# Side-chain changes in an antibody Fv against a bacterial DnaA N-terminal domain protein

Target, a DnaA N-terminal domain-containing protein from Bacteria: MSSESSKGNNPVLWEKLLNELEDKLQLGLLDRLRRVAAYHFEGDILILEPGTDQDREYFKGKAINQTLRLFAEKVAKVEKVRID

Starting antibody Fv, HC variable domain followed by LC variable domain: VH: QVQLQQSDAELVKPGASVKISCKASGYDITGDDVHWVKQKPEQGLEWIGYIFISANKQKYNEKFKGKATLTADKSSSTAYMQLNSLTSEDSAVYFCKMFLLDYWGQGTTLTVSS VL: DIVMTQSQKFMSTSLGNRVSVTCKASQNVYKFFAWFQQKPGQSPKTLIYSASNRDSGVPDRFTGSGSGTDFTLTINNVQSEDLAEYFCQQQYSMPLTFGGGTKLEIK

Modelled complex:
């Protein structure tokens, strides 16, 4: 399998989220999402393992986390994004 | 403390070009989208476009294609906007802005006068 | 392009009053929407992100509400430092577009 399908539990939904961001202005967020170590959709939560400690701090920013949550809610029907 | 410092005001003649700089300090500018915004006196704001410096990718408002060119220098944490073929309609204050982190430059006033 | 309309260009009020600034989007922008404040001679700054979240350091008297196409910025207990122009912006689809602005005056 490709590296994208091995990172998490739903490659189709993950790629749908990334494609939505690609069509918007969120390239910095998109770049960091593409380099996560792992992702998991668990119920109504999206769980991310960031690729670096700098990315972890970026994702924990209130505005950035809220923006990601809104896109994830729209695309994947999740209500919360947790950063591990 | 994050700060975006823009280059000084410019007074130029029609037909010229200018290059406005936006230097970041206290933050790695390459990790965000750097946006450019135009504000004419007593009027609203217009979004010009952005550059994602890390990948050297730009998106432009269609109104500004051919007018504005967005570039950057990663090593100096500086974004640039070049405005070409200037007319009086280009007289405005121009801002750089990081999108998600809400840091605005102080603005650069451009006056195009014959 | 998504048109953002602030139908009130000017508003006048007194200290301590409540005012509401409205903004309408021509299409559904969900909650991808922000309010900015611009004081005379200054750069804009974010008041509200994601329709209803106050940015860091913004007083509790500023609240944002709405989703979809109809958005409101409410300023309770207006203070003299609230003399400014208020802009809405949709952040859902490119090109990003701003409302025409609402200037708040204190009489």
């Amino acid at each position: 399998m490709s590296s994208e399908s091995s990172k998490g539990n739903n490659p189709v939904l993950w790629e749908k989220l990334l494609n939505e961001l690609e069509d918007k202005l969120q390239l910095g967020l998109l770049d960091r999402l593409r380099r996560v170590a792992a992702y998991h959709f668990e119920g109504d939560i999206l769980i991310l393992e960031p690729g670096t400690d700098q990315d972890r701090e970026y994702f924990k920013g209130k505005a950035i986390n809220q923006t990601l949550r809104l896109f994830a809610e729209k695309v994947a029907k999740v209500e919360k994004v947790r950063i591990d | 403390q994050v700060q975006l410092q823009q280059s000084d005001a410019e007074l130029v003649k029609p037909g010229a070009s200018v290059k406005i700089s936006c230097k970041a300090s206290g933050y790695d500018i390459t990790g965000d989208d750097v946006h450019w915004v135009k504000q004419k006196p007593e009027q609203g704001l217009e979004w010009i476009g952005y550059i994602f410096i890390s990948a050297n990718k730009q998106k432009y408002n269609e109104k500004f294609k051919g007018k504005a060119t967005l570039t950057a220098d990663k090593s100096s944490s500086t974004a640039y906007m070049q405005l070409n073929s200037l007319t009086s309609e280009d007289s405005a204050v121009y801002f750089c802005k990081m999108f998600l982190l809400d840091y605005w430059g102080q603005g650069t006033t451009l006056t195009v006068s014959s | 392009d998504i048109v953002m309309t602030q139908s009130q260009k000017f508003m006048s009020t007194s200290l301590g009053n409540r005012v509401s600034v409205t903004c309408k989007a021509s299409q559904n922008v969900y909650k991808f929407f922000a309010w900015f404040q611009q004081k005379p001679g200054q750069s804009p700054k974010t008041l509200i992100y994601s329709a209803s979240n106050r940015d860091s350091g913004v007083p509790d008297r500023f609240t944002g509400s709405g989703s979809g196409t109809d958005f409101t910025l409410t300023i309770n207990n207006v203070q003299s430092e609230d003399l400014a122009e208020y802009f809405c912006q949709q952040q859902y689809s490119m090109p990003l577009t701003f409302g025409g602005g609402t200037k708040l005056e204190i009489k």

Structures and binding effects alike are computed here; none has been measured. Antibody residues are numbered sequentially along each chain, and carry the label HC or LC; residues without a label belong to the target.

## The site

DnaA is best known as the protein that initiates chromosome replication in bacteria. The modelled site is mostly helical, with a short loop at Leu25 and Gln26. Greasy side chains (Leu25, Leu27, Ile64, Leu70, Phe71) lie among charged ones (Lys24, Asp31, Arg32, Arg34, Lys74).

In the starting model, the heavy chain covers the stretch from Leu25 to Arg32 and reaches Ile64 and Thr67 through HC Leu100. The light chain covers Ala63 to Lys74 and also touches Lys24 and Leu25. This starting antibody is the first reference.

## HC F52W

The first step put the larger tryptophan at HC position 52, in CDR-H2, and predicted affinity decreased by a large margin. The reference stayed as it was. HC Phe52 had packed against Leu27, Gly28 and Asp31, whereas the tryptophan variant gave no reliably modelled complex, so its contacts cannot be read. The extra bulk may be too much for this spot, though that is only an inference.

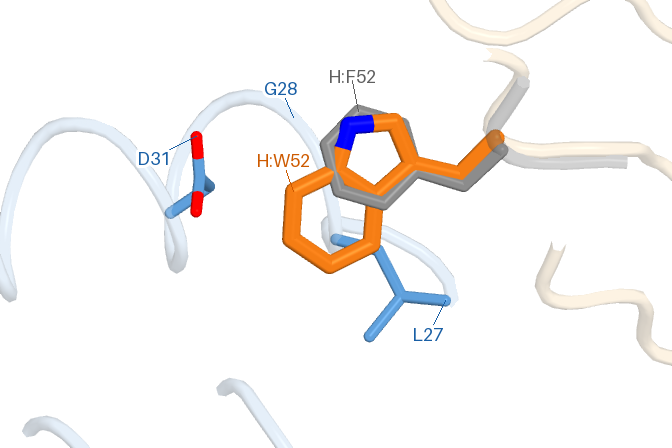
HC F52W, with the old side chain in gray and the new one in orange, laid onto the earlier design's pose beside target residues Leu27, Gly28 and Asp31 in blue. The close-ups each come from a single predicted structure, whose polar contacts are dashed; the text follows the consensus of the predictions, so the two can differ.

## HC D32E

Substitution D32E, in CDR-H1, lengthened an acidic side chain by one carbon; predicted affinity increased, and the glutamate was carried forward in a new reference. HC Asp32 had made no steady contact with the target. HC Glu32 formed a salt bridge with Arg32, and LC Asn53 now packed against Gln66. The likely reason is reach: the charge is unchanged, but the longer side chain can pair with the arginine.

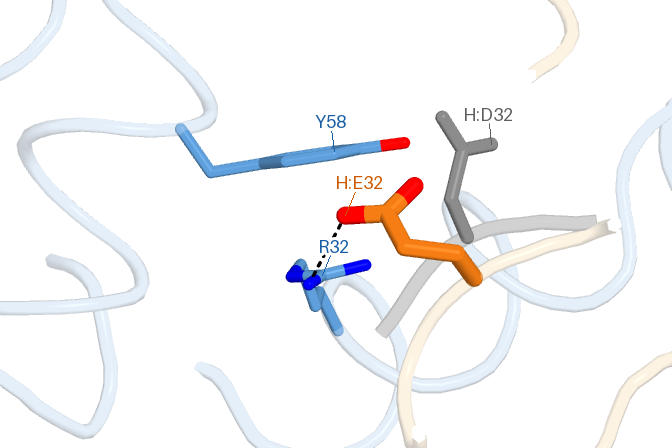
HC D32E, shown with target residues Arg32 and Tyr58.

## HC F99T

In CDR-H3, F99T replaced an aromatic ring with a small polar side chain. It is predicted to be harmful, and strongly so, leaving the reference unchanged. HC Phe99 had packed against Gln26; HC Thr99 made only marginal contact with it. The salt bridge from HC Glu32 to Arg32 disappeared too, as did the packing of HC Leu100 on Thr67 and of LC Asn53 on Gln66. Threonine probably offers too little surface to replace the ring.

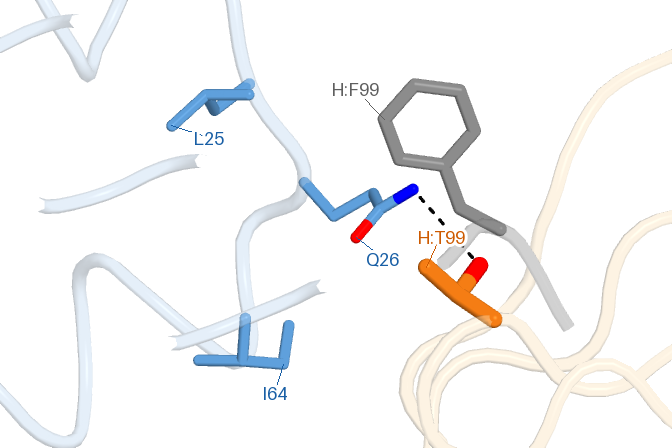
HC F99T, shown with target residues Leu25, Gln26 and Ile64.

## HC A55R

Substitution A55R gave CDR-H2 a long, positively charged side chain, and predicted affinity stayed about the same. The reference was kept. HC Ala55 had no steady contact, while HC Arg55 formed a salt bridge with Asp31. Opposite charges suit each other here, but the gain may be offset by the cost of stripping water from both groups.

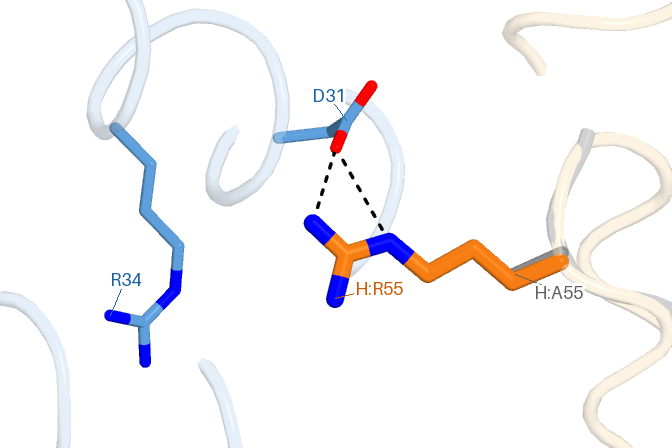
HC A55R, shown with target residues Asp31 and Arg34.

## LC Q91L

With Q91L, in CDR-L3, a polar side chain gave way to a greasy one, and the modelled interaction became much weaker. The substitution was not carried forward. Neither LC Gln91 nor LC Leu91 steadily touched the target, and the only recorded loss was the packing of LC Asn53 on Gln66. The contacts do not explain so large a drop.

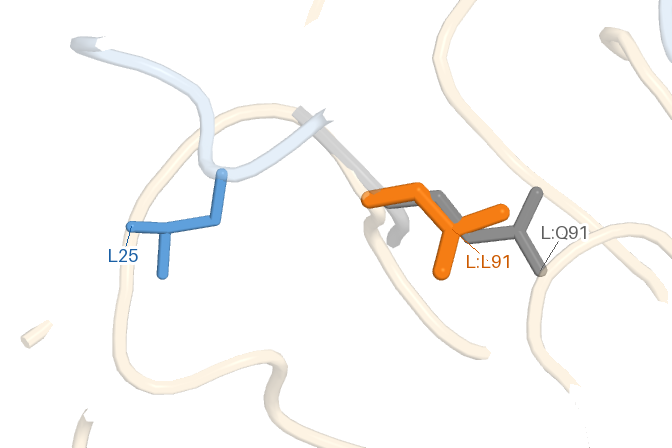
LC Q91L, shown with target residue Leu25.

## LC S93V

Substitution S93V, also in CDR-L3, is predicted to be harmless, with no clear change in affinity; the reference stood. LC Ser93 had made no steady contact, and LC Val93 packed against Lys24. Valine can rest against the carbon chain of a lysine, but such a small contact probably adds little.

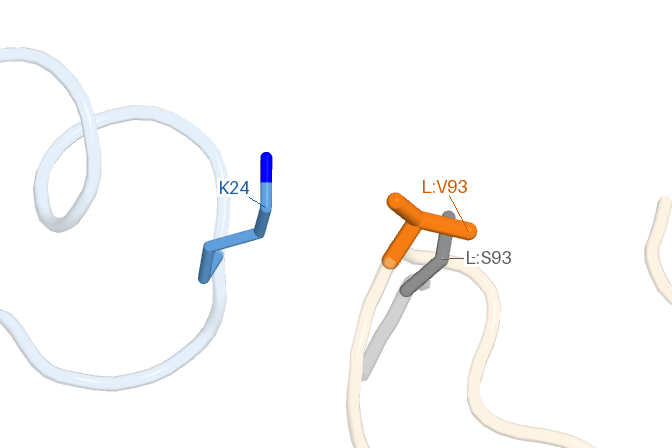
LC S93V, shown with target residue Lys24.

## LC F32Y

Substitution F32Y added a hydroxyl group to an aromatic ring in CDR-L1. A large decrease in predicted affinity followed, and phenylalanine remained in the reference. LC Phe32 had packed against Leu70 and Phe71. LC Tyr32 kept that packing and even gained a hydrogen bond to the backbone of Leu70, so the contact list alone would not forecast the loss. One possibility is that a polar group is costly in such a greasy setting.

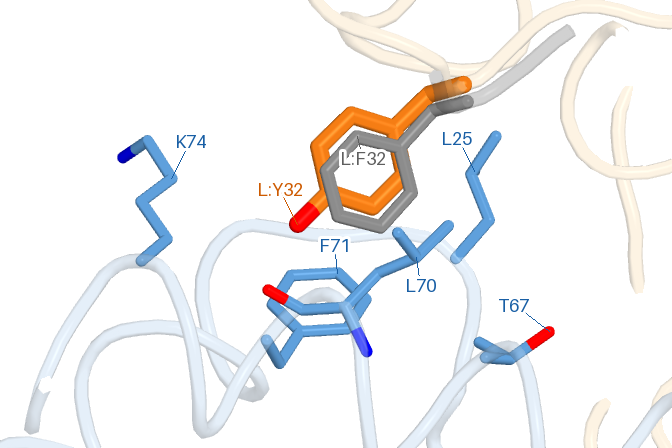
LC F32Y, shown with target residues Leu25, Thr67, Leu70, Phe71 and Lys74.

## HC L100E

Substitution L100E placed a negative charge in CDR-H3, and the modelled interaction weakened greatly, so the reference did not move. HC Leu100 had packed against Ile64 and Thr67; HC Glu100 still packed on Ile64 but not on Thr67. The HC Glu32 salt bridge with Arg32 and the packing of LC Asn53 on Gln66 were also lost. Burying a charge against isoleucine is expected to be unfavorable.

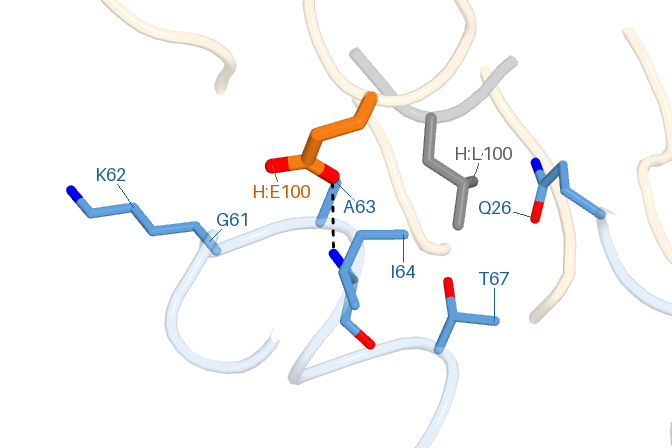
HC L100E, shown with target residues Gln26, Gly61, Lys62, Ala63, Ile64 and Thr67.

## LC Y30R

In CDR-L1, Y30R exchanged a neutral aromatic side chain for a positively charged one; predicted affinity decreased, and the reference was retained. Both LC Tyr30 and LC Arg30 packed on Lys74, but LC Tyr92 lost its packing on Lys24 and Lys74. New contacts appeared elsewhere: a hydrogen bond from HC Tyr50 to the backbone of Lys24, and a salt bridge between HC Lys59 and Asp23. Repulsion between arginine and Lys74 is a plausible cause.

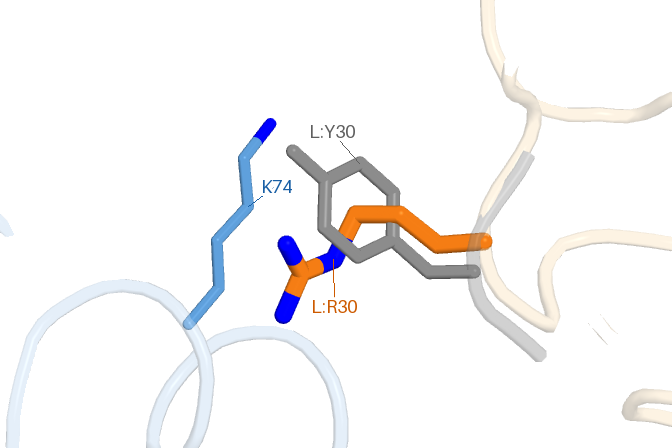
LC Y30R, shown with target residue Lys74.

## HC G31L + HC F99V + HC L100S + LC Y30F

This step combined G31L in CDR-H1, F99V and L100S in CDR-H3, and Y30F in CDR-L1. Together they are predicted to be very harmful, and none was carried forward.

The modelled pose shifted. HC Leu31 kept the backbone hydrogen bond to Arg32 and also packed on Gln54, and LC Phe30 still packed on Lys74. HC Val99, however, lost the packing on Gln26 and only grazed Ile64, while HC Ser100 had no steady contact. HC Glu32 lost its salt bridge with Arg32, HC Asp33 its hydrogen bond to the Gly28 backbone, and HC Phe52 its packing on Leu27. Gains included a salt bridge from HC Lys57 to Asp31. The shrunken CDR-H3 side chains may have contributed, but the blame cannot be divided among the four.

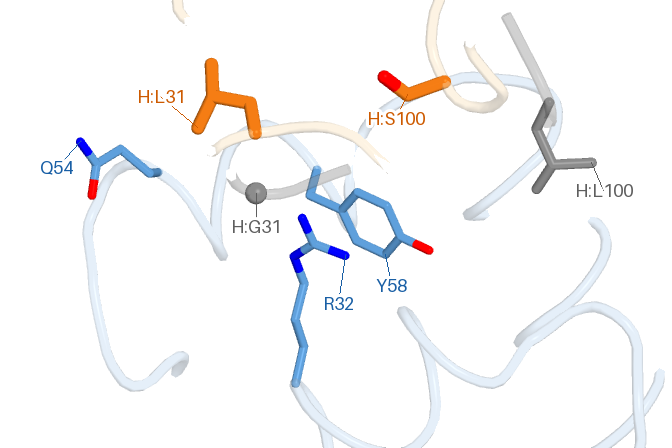
HC L100S and HC G31L, with the old binder laid onto the new pose, beside target residues Arg32, Gln54 and Tyr58.

## HC F52Y + HC A55R + HC K57V + LC S93V

Here F52Y, A55R and K57V, all in CDR-H2, were joined with S93V in CDR-L3. Predicted affinity increased, and all four became part of the reference.

HC Tyr52 kept the phenylalanine's packing on Leu27, Gly28 and Asp31 and added a hydrogen bond to Asp31. HC Arg55 formed a salt bridge with the same aspartate, although it also sat near the like-charged Arg34. HC Val57 packed on Leu27 as the lysine had, and LC Val93 just reached Lys24. A55R and S93V had each made no clear difference alone, so the gain may come from F52Y, K57V or the combination; this step cannot separate them.

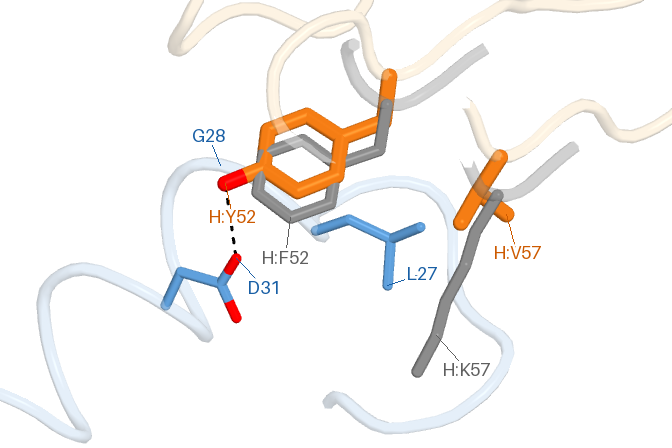
HC F52Y and HC K57V, shown with target residues Leu27, Gly28 and Asp31.

## LC L96H

Substitution L96H, in CDR-L3, exchanged a greasy side chain for a more polar ring. It is predicted to be helpful, and histidine entered the reference. LC Leu96 had packed on Leu25, while LC His96 had no steady contact. HC Lys59 now packed on Leu25, and LC Tyr92 gained a hydrogen bond to Lys74. Against that, HC Asp33 lost its contacts with Leu27, including a hydrogen bond to its backbone, and HC Tyr50 no longer packed there. With gains and losses so mixed, the contacts do not clearly account for the improvement.

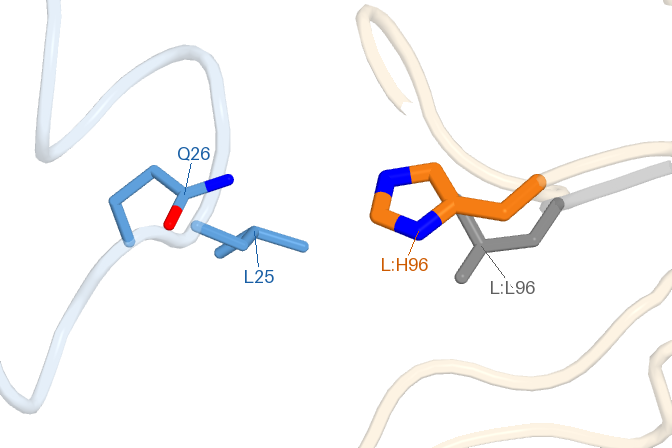
LC L96H, shown with target residues Leu25 and Gln26.

## LC Y92S

Substitution Y92S cut a large aromatic side chain in CDR-L3 down to a very small one, and predicted affinity fell sharply. Tyrosine stayed in the reference. LC Tyr92 had packed on Lys24 and Lys74 and hydrogen-bonded to Lys74; LC Ser92 offered only a backbone hydrogen bond to Lys24. Contacts from LC Tyr49, LC Ser50 and LC Asn53 to Lys62 and Gln66 were lost as well. Serine probably cannot replace the ring's broad contact with the two lysines.

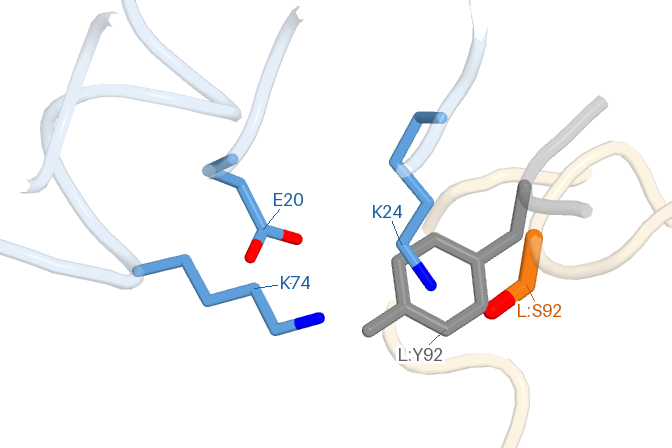
LC Y92S, shown with target residues Glu20, Lys24 and Lys74.

## LC Y30D

Substitution Y30D placed a negative charge in CDR-L1, with no clear change in predicted affinity, so the reference kept its tyrosine. LC Tyr30 had packed on Lys74; LC Asp30 instead formed a salt bridge with it, and LC Phe32 began to pack there too. The attraction between opposite charges may roughly compensate for the lost aromatic contact.

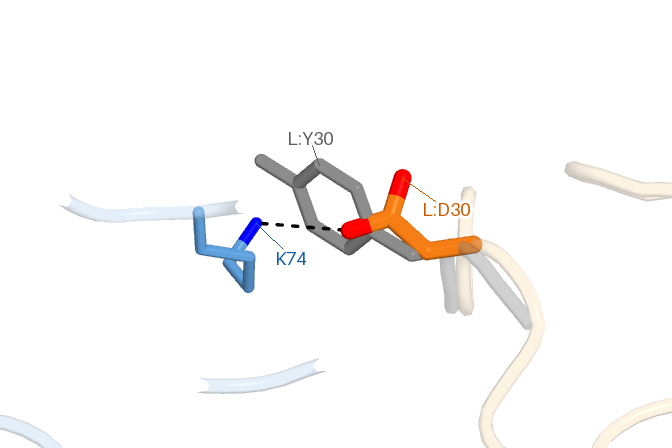
LC Y30D, shown with target residue Lys74.

## HC Y52L

Substitution Y52L returned to CDR-H2, replacing the aromatic ring and its hydroxyl with a smaller greasy side chain. The modelled interaction became far weaker, and the reference was unchanged. HC Leu52 still packed on Leu27 and Gly28 but lost both the packing and the hydrogen bond to Asp31. HC Tyr50 shifted its packing from Leu25 to Leu27 and Gln26. Leucine cannot hydrogen-bond through its side chain, which probably accounts for part of the loss.

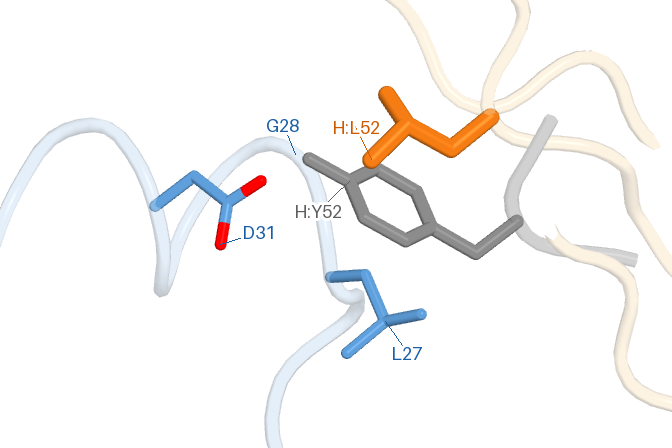
HC Y52L, shown with target residues Leu27, Gly28 and Asp31.

## LC F32W

Substitution F32W enlarged the aromatic side chain in CDR-L1; predicted affinity decreased, and phenylalanine was kept. LC Trp32 packed on Leu70 and Phe71 as before, and on Thr67 as well. Around it, though, LC Tyr30 lost its packing on Lys74, LC Ser50 its packing on Gln66, and LC Tyr92 its hydrogen bond to Lys74. The larger ring may disturb its neighbors more than its added contact repays.

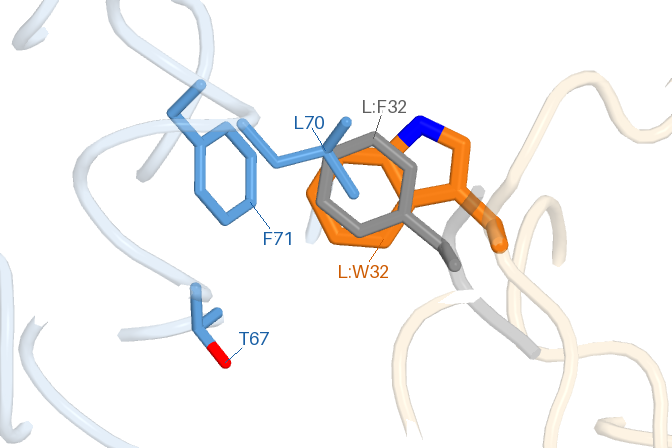
LC F32W, shown with target residues Thr67, Leu70 and Phe71.

## The resulting antibody

The best design overall is the reference set by LC L96H. It carries HC D32E, F52Y, A55R and K57V with LC S93V and L96H, and its predicted affinity is far higher than that of the starting antibody.

Final antibody Fv, HC variable domain followed by LC variable domain: VH: QVQLQQSDAELVKPGASVKISCKASGYDITGEDVHWVKQKPEQGLEWIGYIYISRNVQKYNEKFKGKATLTADKSSSTAYMQLNSLTSEDSAVYFCKMFLLDYWGQGTTLTVSS VL: DIVMTQSQKFMSTSLGNRVSVTCKASQNVYKFFAWFQQKPGQSPKTLIYSASNRDSGVPDRFTGSGSGTDFTLTINNVQSEDLAEYFCQQQYVMPHTFGGGTKLEIK

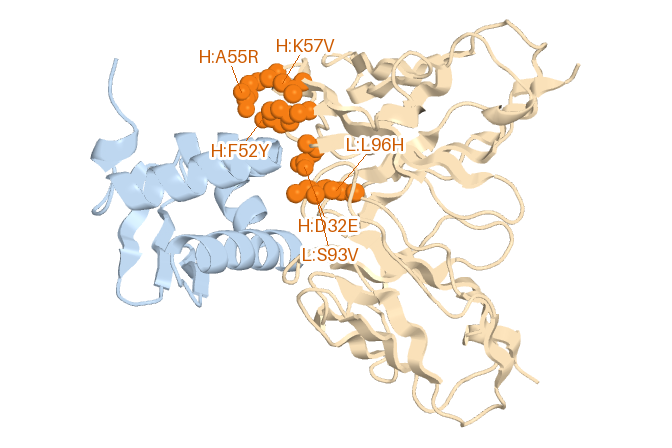
The whole final complex, with the target in pale blue, the binder in pale orange, and the side chains that differ from the start as orange spheres.

## What this target wants from a binder

The predictions favor a binder that pairs charges around the rim of the site and keeps well-sized greasy or aromatic side chains over its center.

On the heavy chain, position 32 favors an acid long enough to reach Arg32. Position 52 favors an aromatic ring of moderate size over Leu27, Gly28 and Asp31: tryptophan was unfavorable in place of phenylalanine, and leucine in place of tyrosine. Tyrosine also bonds to Asp31, but its advantage over phenylalanine was never tested alone. Position 99 favors phenylalanine against Gln26, and position 100 a greasy side chain against Ile64 and Thr67. Threonine at 99 and glutamate at 100 were each strongly unfavorable; the valine and serine tried there came only in a group. Arginine at 55 pairs with Asp31 but brought no clear gain by itself.

On the light chain, position 32 favors phenylalanine against Leu70 and Phe71, since neither a hydroxyl nor a larger ring was tolerated well. Position 92 favors tyrosine, which spans Lys24 and Lys74. Position 30 faces Lys74 and accepts tyrosine or aspartate, while a positive charge is best avoided. Positions 91 and 96 call for more caution: glutamine and histidine are favored there, yet the modelled contacts do not show why.